Designing a nanobody against a TRASH domain-containing protein

The target is a TRASH domain-containing protein from Planctomycetia, possibly just one domain of it.

Target sequence: MRQALLALTIAFGVTLVANAADAPKLEGIKCPVSQKPVAADHHVDHKEGHVYFCCPNCPKAFKANTEKFAAKANQQLFATGQFKQVACPFSGQPVKEHAEGNNAPGFCCENCLGKYNKADEAAQLEMVFADKPFAKGFEAKEAE

The site comprises Lys84, Val86, a loop from Ser91 to Pro94, a stretch running from helix through strand to loop between Ala135 and Glu142, and the outlying Glu48. The binder is a nanobody, numbered sequentially rather than by an antibody scheme, and all mutations are made in it.

Starting binder: EVQLVESGGGLVQAGGSLRLSCVASGITIRRKAMAWYRQPPGNERDWVATITRAGTTYADSVKGRFTVSRDNAKNTLYLQMNSLEPEDTATYYCWDIPNKIWGQGTLVTVSS

Backbone model:
């Protein structure tokens, strides 16, 4: 009851979910460990953002094997708007072509887009959101 | 408000060098994705170079001659242009990639 009142009042200058209201949209976002829907109160700091999880145990699994879940975590950072695409993840050149779909990545040319579109979902995830291509093509949204 | 102000343009003979500056205010450029573009007279803006946290990337036409760098203490992006050619004549702009903000531009004229 008091936390709900604190979350609803601007007088505090801080709301429980004011950062969550400016924070990422979590509708349709999946846990990188379990693939179940995430909850806002289960997250860890990762790469200058927050990775969200379905339950209290998944953050532990993620920390124990970050490499296993890296591409899915990075995809979530992009899907939630915490990271913005700034270049083609393959070449580092400006984005000119976009794949179809929600939260679809962009590429520098039709050849790169074609390689992406021909790959299955698992390969698409790795070729864009593994740590190396992710670092090349995406950067954390600057807080202001 | 965010502002990007380019300077360092001018008239230079072919084979010469210039260093352009882009001073940012209202944002920090530290680790921010930034780019240089140029607009030759009567033409569209062409991509020149990009700097991100992963490094720098250059258009083929300038690779090996141009170098992007930044000075975080001065909040300034640089474009070092060597071995200039008449085809490099253009107005040069810096570009804040995430915020989609252009600078005002600085004119470079390379004479034969």
């Amino acid at each position: 009851m008091r936390q709900a009142l604190l979350a609803l009042t601007i007088a505090f200058g801080v709301t429980l979910v004011a950062n969550a209201a400016d924070a990422p949209k979590l509708e349709g976002i999946k846990c990188p460990v379990s693939q179940k829907p995430v909850a806002a109160d289960h997250h860890v700091d990762h790469k200058e953002g927050h990775v969200y999880f379905c339950c209290p145990n998944c953050p532990k699994a993620f920390k124990a094997n970050t490499e296993k879940f890296a591409a899915k975590a990075n995809q979530q950072l992009f899907a939630t708007g915490q990271f913005k695409q700034v270049a083609c993840p393959f070449s580092g050149q400006p984005v000119k072509e976009h794949a179809e779909g929600n939260n679809a990545p962009g590429f520098c040319c039709e050849n790169c887009l074609g390689k992406y579109n021909k790959a299955d979902e698992a390969a698409q995830l790795e070729m864009v959101f593994a740590d190396k291509p992710f670092a090349k093509g995406f950067e954390a949204k600057e807080a202001e | 408000e965010v502002q990007l102000v380019e300077s360092g343009g001018g008239l230079v003979q072919a084979g010469g060098s210039l260093r352009l500056s882009c001073v940012a205010s209202g944002i920090t450029i530290r680790r921010k994705a930034m780019a240089w573009y140029r607009q030759p007279p009567g033409n569209e803006r062409d991509w020149v170079a990009t700097i991100t946290r992963a490094g720098t990337t250059y258009a083929d036409s300038v690779k090996g001659r141009f170098t992007v760098s930044r000075d975080n203490a001065k909040n300034t992006l640089y474009l070092q242009m060597n071995s200039l050619e008449p085809e490099d004549t253009a107005t040069y702009y810096c570009w804040d990639i995430p915020n989609k903000i252009w600078g005002q531009g600085t004119l470079v004229t390379v004479s034969s």

Every structure and binding effect here is predicted by computation, not measured in a laboratory. Each step is compared with the working design, the best so far. At first this is the starting binder, which has no reliable modelled position on the target.

Step 1. With asparagine in place of Thr52 and valine in place of Ile97, the binder is predicted to bind better. A defined complex appears: Asn52, in CDR2, hydrogen-bonds to the backbone of target Lys136, and Val97, in CDR3, rests against target Val86. An amide suits an exposed backbone and valine suits a hydrophobic neighbour, though this step cannot divide the credit. Both mutations enter the working design.

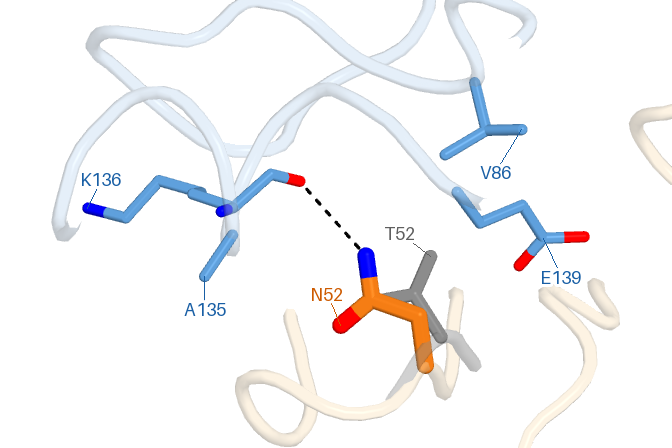
Asparagine in place of Thr52 near target Val86, Ala135, Lys136 and Glu139, with the old side chain gray, the new one orange and target residues blue. The close-ups each come from a single predicted structure, whose polar contacts are dashed; a bond that most other predictions lack is treated as absent in the text.

Step 2. If the binder takes on glutamate in place of Ala54 and asparagine in place of Thr57, its predicted engagement is impaired. These CDR2 positions lay against target Lys136 and Gly92, respectively, and the variant can no longer be placed reliably. Glutamate might seem a natural partner for lysine, but both spots may prefer less polar groups. Neither mutation is kept.

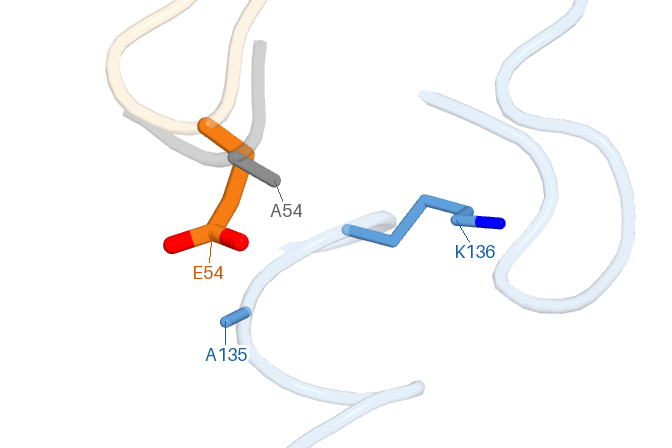
Glutamate in place of Ala54, with target Ala135 and Lys136.

Step 3. For valine in place of Thr57, the prediction is much better binding. Both side chains sit against target Gly92 and are nearly the same shape, but valine carries a methyl where threonine has a hydroxyl. Covering a glycine with a nonpolar group plausibly avoids the cost of burying an unpaired hydroxyl. Val57 joins the working design.

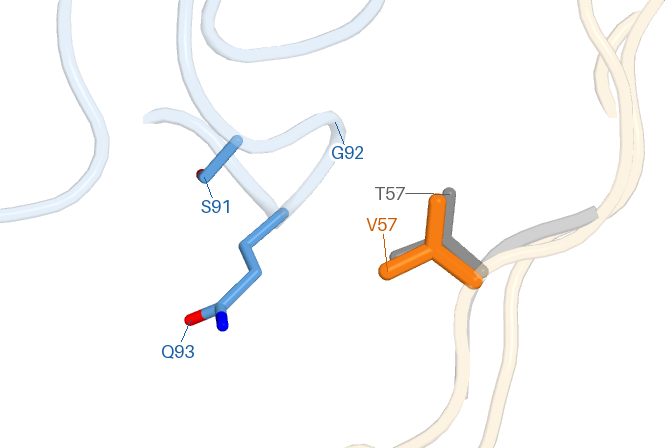
Valine in place of Thr57, with target Ser91, Gly92 and Gln93.

Step 4. If threonine goes in place of Asn52, the binder is expected to bind much worse. The hydrogen bond to the backbone of target Lys136 disappears, and threonine only grazes that residue and target Val86. Its shorter side chain probably cannot reach as the amide does. This lone reversal shows that Asn52 matters in its own right, and it stays.

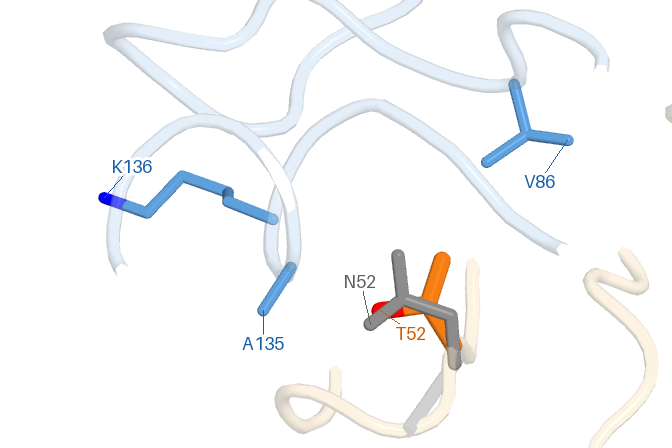
Threonine in place of Asn52, with target Val86, Ala135 and Lys136.

Step 5. Given glycine in place of Ala54 and leucine in place of Asn99, the binder's engagement will likely be severely impaired. No dependable complex is found. Glycine removes the methyl that met target Lys136 and may loosen CDR2. Leucine puts a greasy group in CDR3 where asparagine brushed the charged target residues Lys84 and Glu142. Either could be responsible, and both are dropped.

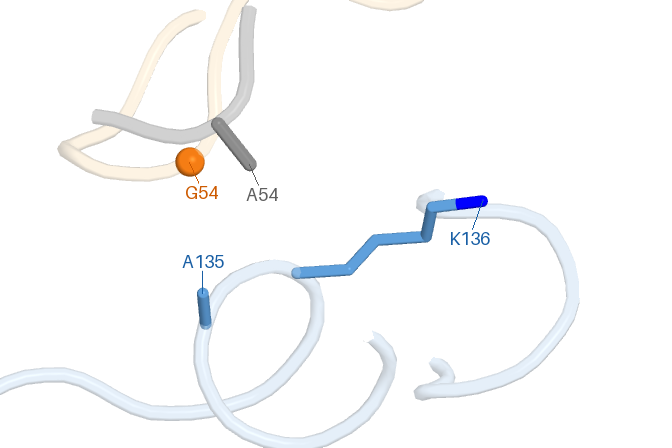
Glycine in place of Ala54, with target Ala135 and Lys136.

Step 6. For lysine in place of Ala33 and leucine in place of Ala54, the prediction is much worse binding. Ala33, in CDR1, nestled against target Val86 while its backbone hydrogen-bonded to target Glu139, and Ala54 met target Lys136. The variant has no settled position, perhaps because larger side chains hold these surfaces apart. Both alanines remain.

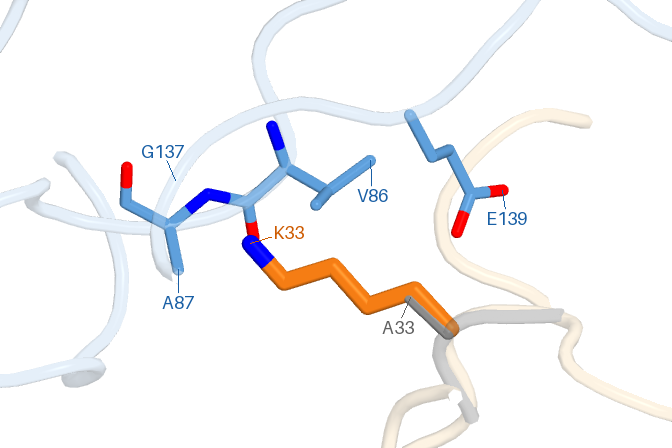
Lysine in place of Ala33, overlaid on the earlier design's pose, with target Val86, Ala87, Gly137 and Glu139.

Step 7. If tyrosine goes in place of Arg31 and glutamine in place of Pro98, the binder is predicted to bind better. Position 31, in CDR1, only skims target Glu139 either way. In CDR3, proline made a backbone hydrogen bond to target Lys84 and touched target Val86. Glutamine instead lies against the target's Lys84 and Lys141, hydrogen-bonding to its Glu139 and to the backbone of its Ala140 and Glu142. Binder Lys32 also gains contact with target Glu142. Glutamine, able to donate and accept hydrogen bonds, seems the likelier contributor, but it is not tested alone. Both mutations are carried forward.

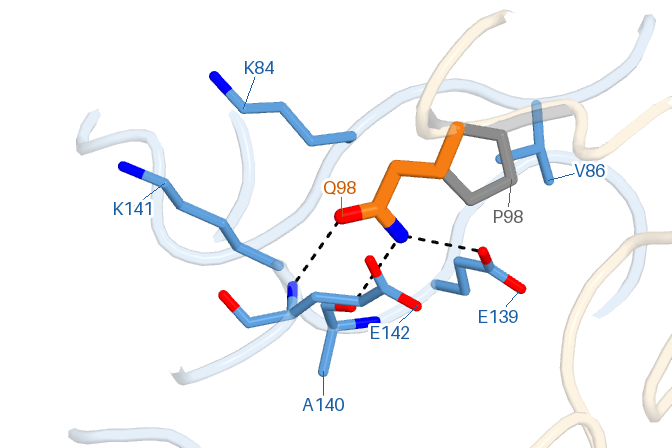
Glutamine in place of Pro98, with target Lys84, Val86, Glu139, Ala140, Lys141 and Glu142.

Step 8. If the binder takes on leucine in place of Ile27 and proline in place of Ala33, its modelled engagement is greatly impaired. The placement becomes uncertain. Ile27, in CDR1, had only a glancing contact with target Glu142, so suspicion falls on proline. It restricts the backbone and lacks an amide hydrogen, which could disrupt the bond to target Glu139. Neither is adopted.

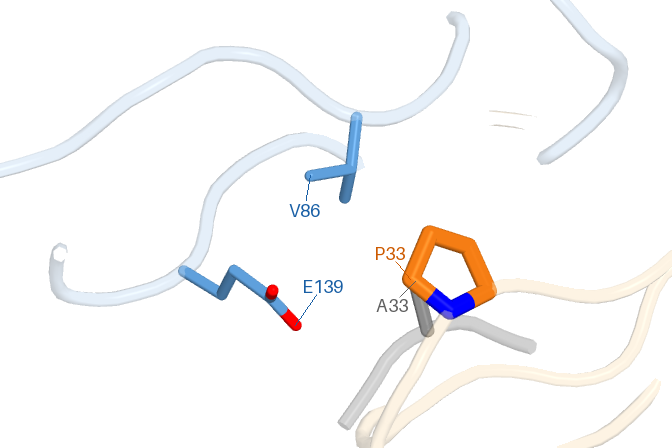
Proline in place of Ala33, with target Val86 and Glu139.

Step 9. For arginine in place of Ala33 and phenylalanine in place of Val97, the prediction is much worse binding. Both original residues fitted against target Val86, and no trustworthy arrangement survives their replacement. Two bulky groups may crowd this small hydrophobic patch, and arginine also brings a charge to it. The working design is unchanged.

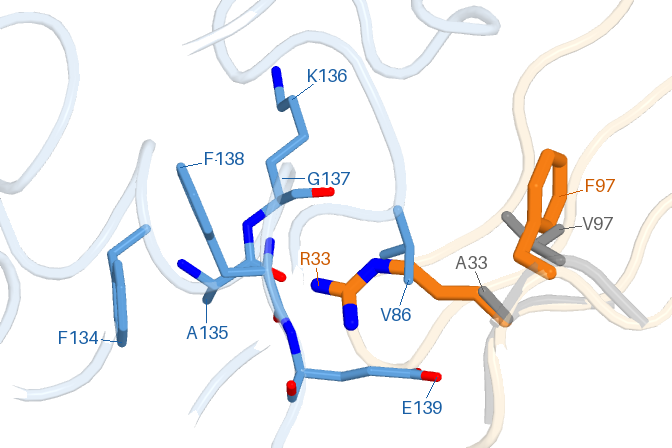
Arginine in place of Ala33 and phenylalanine in place of Val97, overlaid on the earlier pose, with target Val86 and Phe134 through Glu139.

Step 10. With valine in place of Lys32 and leucine in place of Ala54, the binder is expected to bind much worse. Lys32, in CDR1, lay along target Glu142 and formed a salt bridge that valine cannot make. Leucine again adds bulk beside target Lys136. The variant cannot be positioned with confidence, either mutation might explain that, and both are discarded.

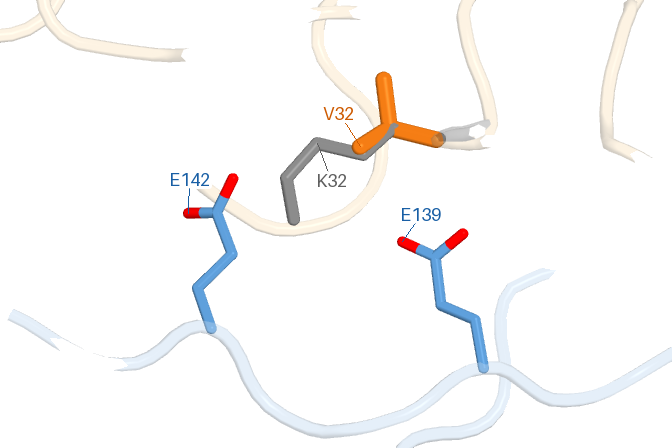
Valine in place of Lys32, overlaid on the earlier pose, with target Glu139 and Glu142.

Step 11. Given isoleucine in place of Val97 and tyrosine in place of Asn99, the binder's engagement will likely be impaired. Isoleucine still meets target Val86. Asn99 by now hydrogen-bonds to target Glu142, whereas tyrosine merely leans on it. Losing that bond is a plausible cause, although isoleucine's extra carbon may also count. Val97 and Asn99 stay.

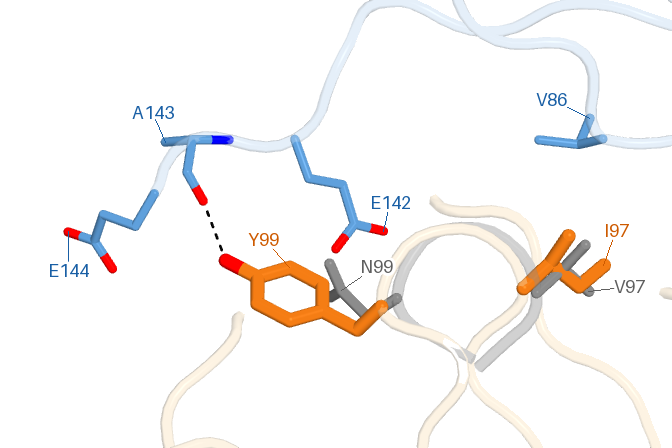
Isoleucine in place of Val97 and tyrosine in place of Asn99, with target Val86, Glu142, Ala143 and Glu144.

Step 12. For phenylalanine in place of Tyr31, the prediction is essentially no difference. Either ring makes only marginal contact with target Glu139, so the tyrosine hydroxyl appears to contribute little. The working design keeps Tyr31.

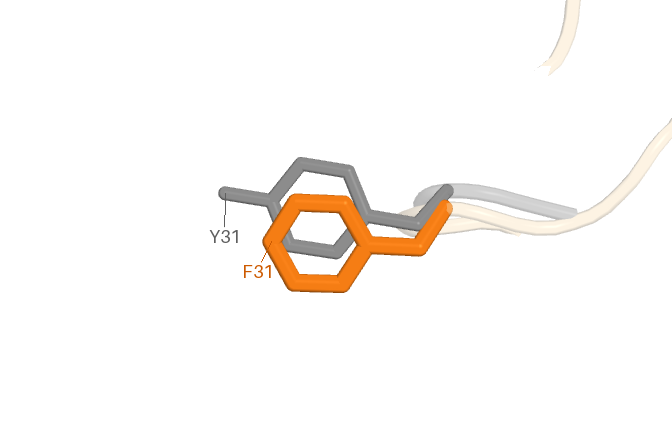
Phenylalanine in place of Tyr31, with no target residue close enough to be drawn.

Step 13. If glycine goes in place of Asn52 and lysine in place of Val57, the binder is predicted to bind much worse. No clear binding mode remains. Glycine has no side chain to reach the backbone of target Lys136, and lysine brings length and charge to the nonpolar contact with target Gly92. Both readings agree with the earlier single mutations, and neither change is kept.

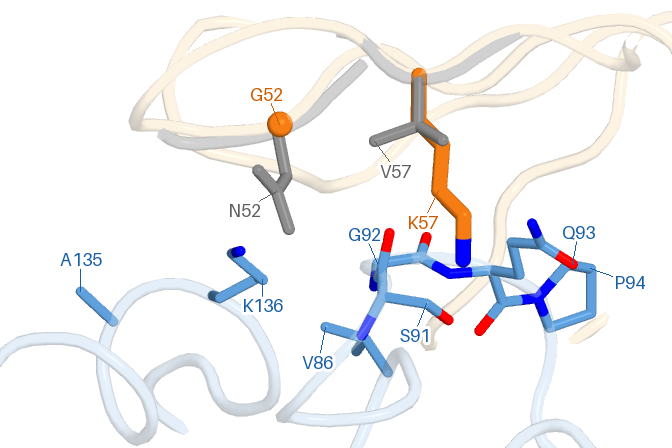
Glycine in place of Asn52 and lysine in place of Val57, overlaid on the earlier pose, with target Val86, Ser91 through Pro94, Ala135 and Lys136.

Step 14. If the binder takes on arginine in place of Ala33 and glycine in place of Ala54, its predicted engagement is severely impaired. The complex is again ill defined. Arginine may be too large beside target Val86, while glycine gives up the methyl against target Lys136. Each has appeared in another unfavorable pair, but never alone, so the blame stays unassigned. Both are set aside.

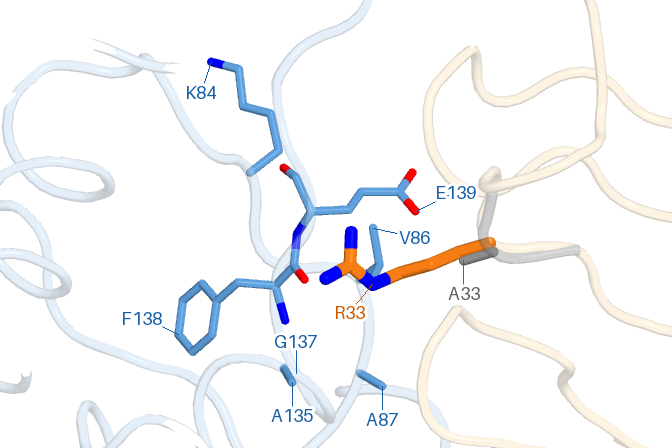
Arginine in place of Ala33, overlaid on the earlier pose, with target Lys84, Val86, Ala87, Ala135, Gly137, Phe138 and Glu139.

Step 15. For serine in place of Ile27 and asparagine in place of Lys32, the prediction is much worse binding. The binder has no secure placement. Asparagine is polar but neutral, so it cannot replace the salt bridge to target Glu142. Ile27 scarcely reached that glutamate, though serine could alter the shape of CDR1. Neither is retained.

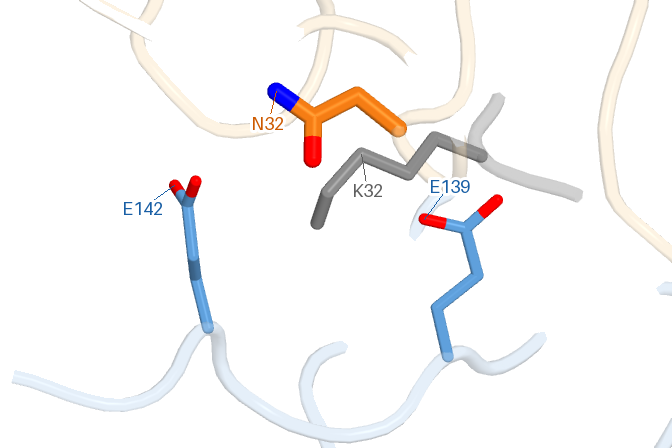
Asparagine in place of Lys32, with target Glu139 and Glu142.

The best design overall comes from step 7 and carries Tyr31, Asn52, Val57, Val97 and Gln98. It has a confidently modelled interface and is predicted to bind far better than the starting binder.

Final binder: EVQLVESGGGLVQAGGSLRLSCVASGITIRYKAMAWYRQPPGNERDWVATINRAGTVYADSVKGRFTVSRDNAKNTLYLQMNSLEPEDTATYYCWDVQNKIWGQGTLVTVSS

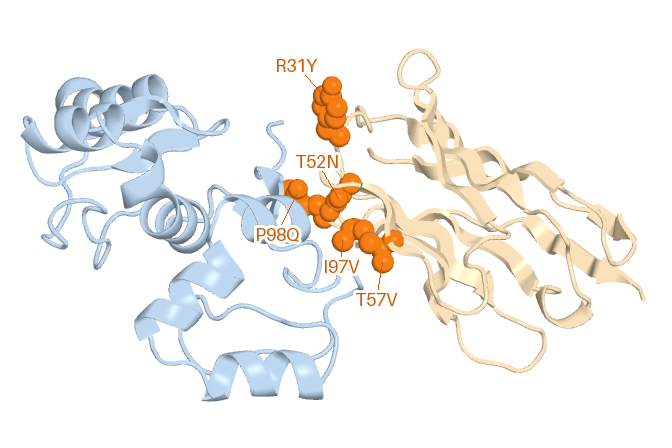
The whole final complex, with the target pale blue, the binder pale orange and side chains that differ from the start as orange spheres.

The predictions favor compact nonpolar contacts combined with well-placed polar groups. The clearest preferences, each isolated by a single mutation, are the amide of binder Asn52 for the backbone of target Lys136, and binder Val57 over target Gly92. Paired mutations suggest keeping binder Ala33 and Val97 against target Val86, and binder Ala54 against target Lys136. The target's Glu139 to Glu142 stretch appears to want a positive charge at binder position 32 and hydrogen-bonding amides at 98 and 99. Position 31 accepts either ring tried.

In the model, the binder's framework Trp47 also covers target Gln93 and Pro94, and binder Arg53 forms a salt bridge with target Glu48, while binder Asp96 sits near the like charge of target Glu142. None of these three is varied, so their importance is unknown.

The predictions most firmly discourage threonine at binder positions 52 and 57. On the weaker evidence of pairs, they also disfavor bulk at 33, 54 and 97, proline at 33, glycine at 52 or 54, polar or charged groups at 57, and giving up the charge at 32 or the amide at 99.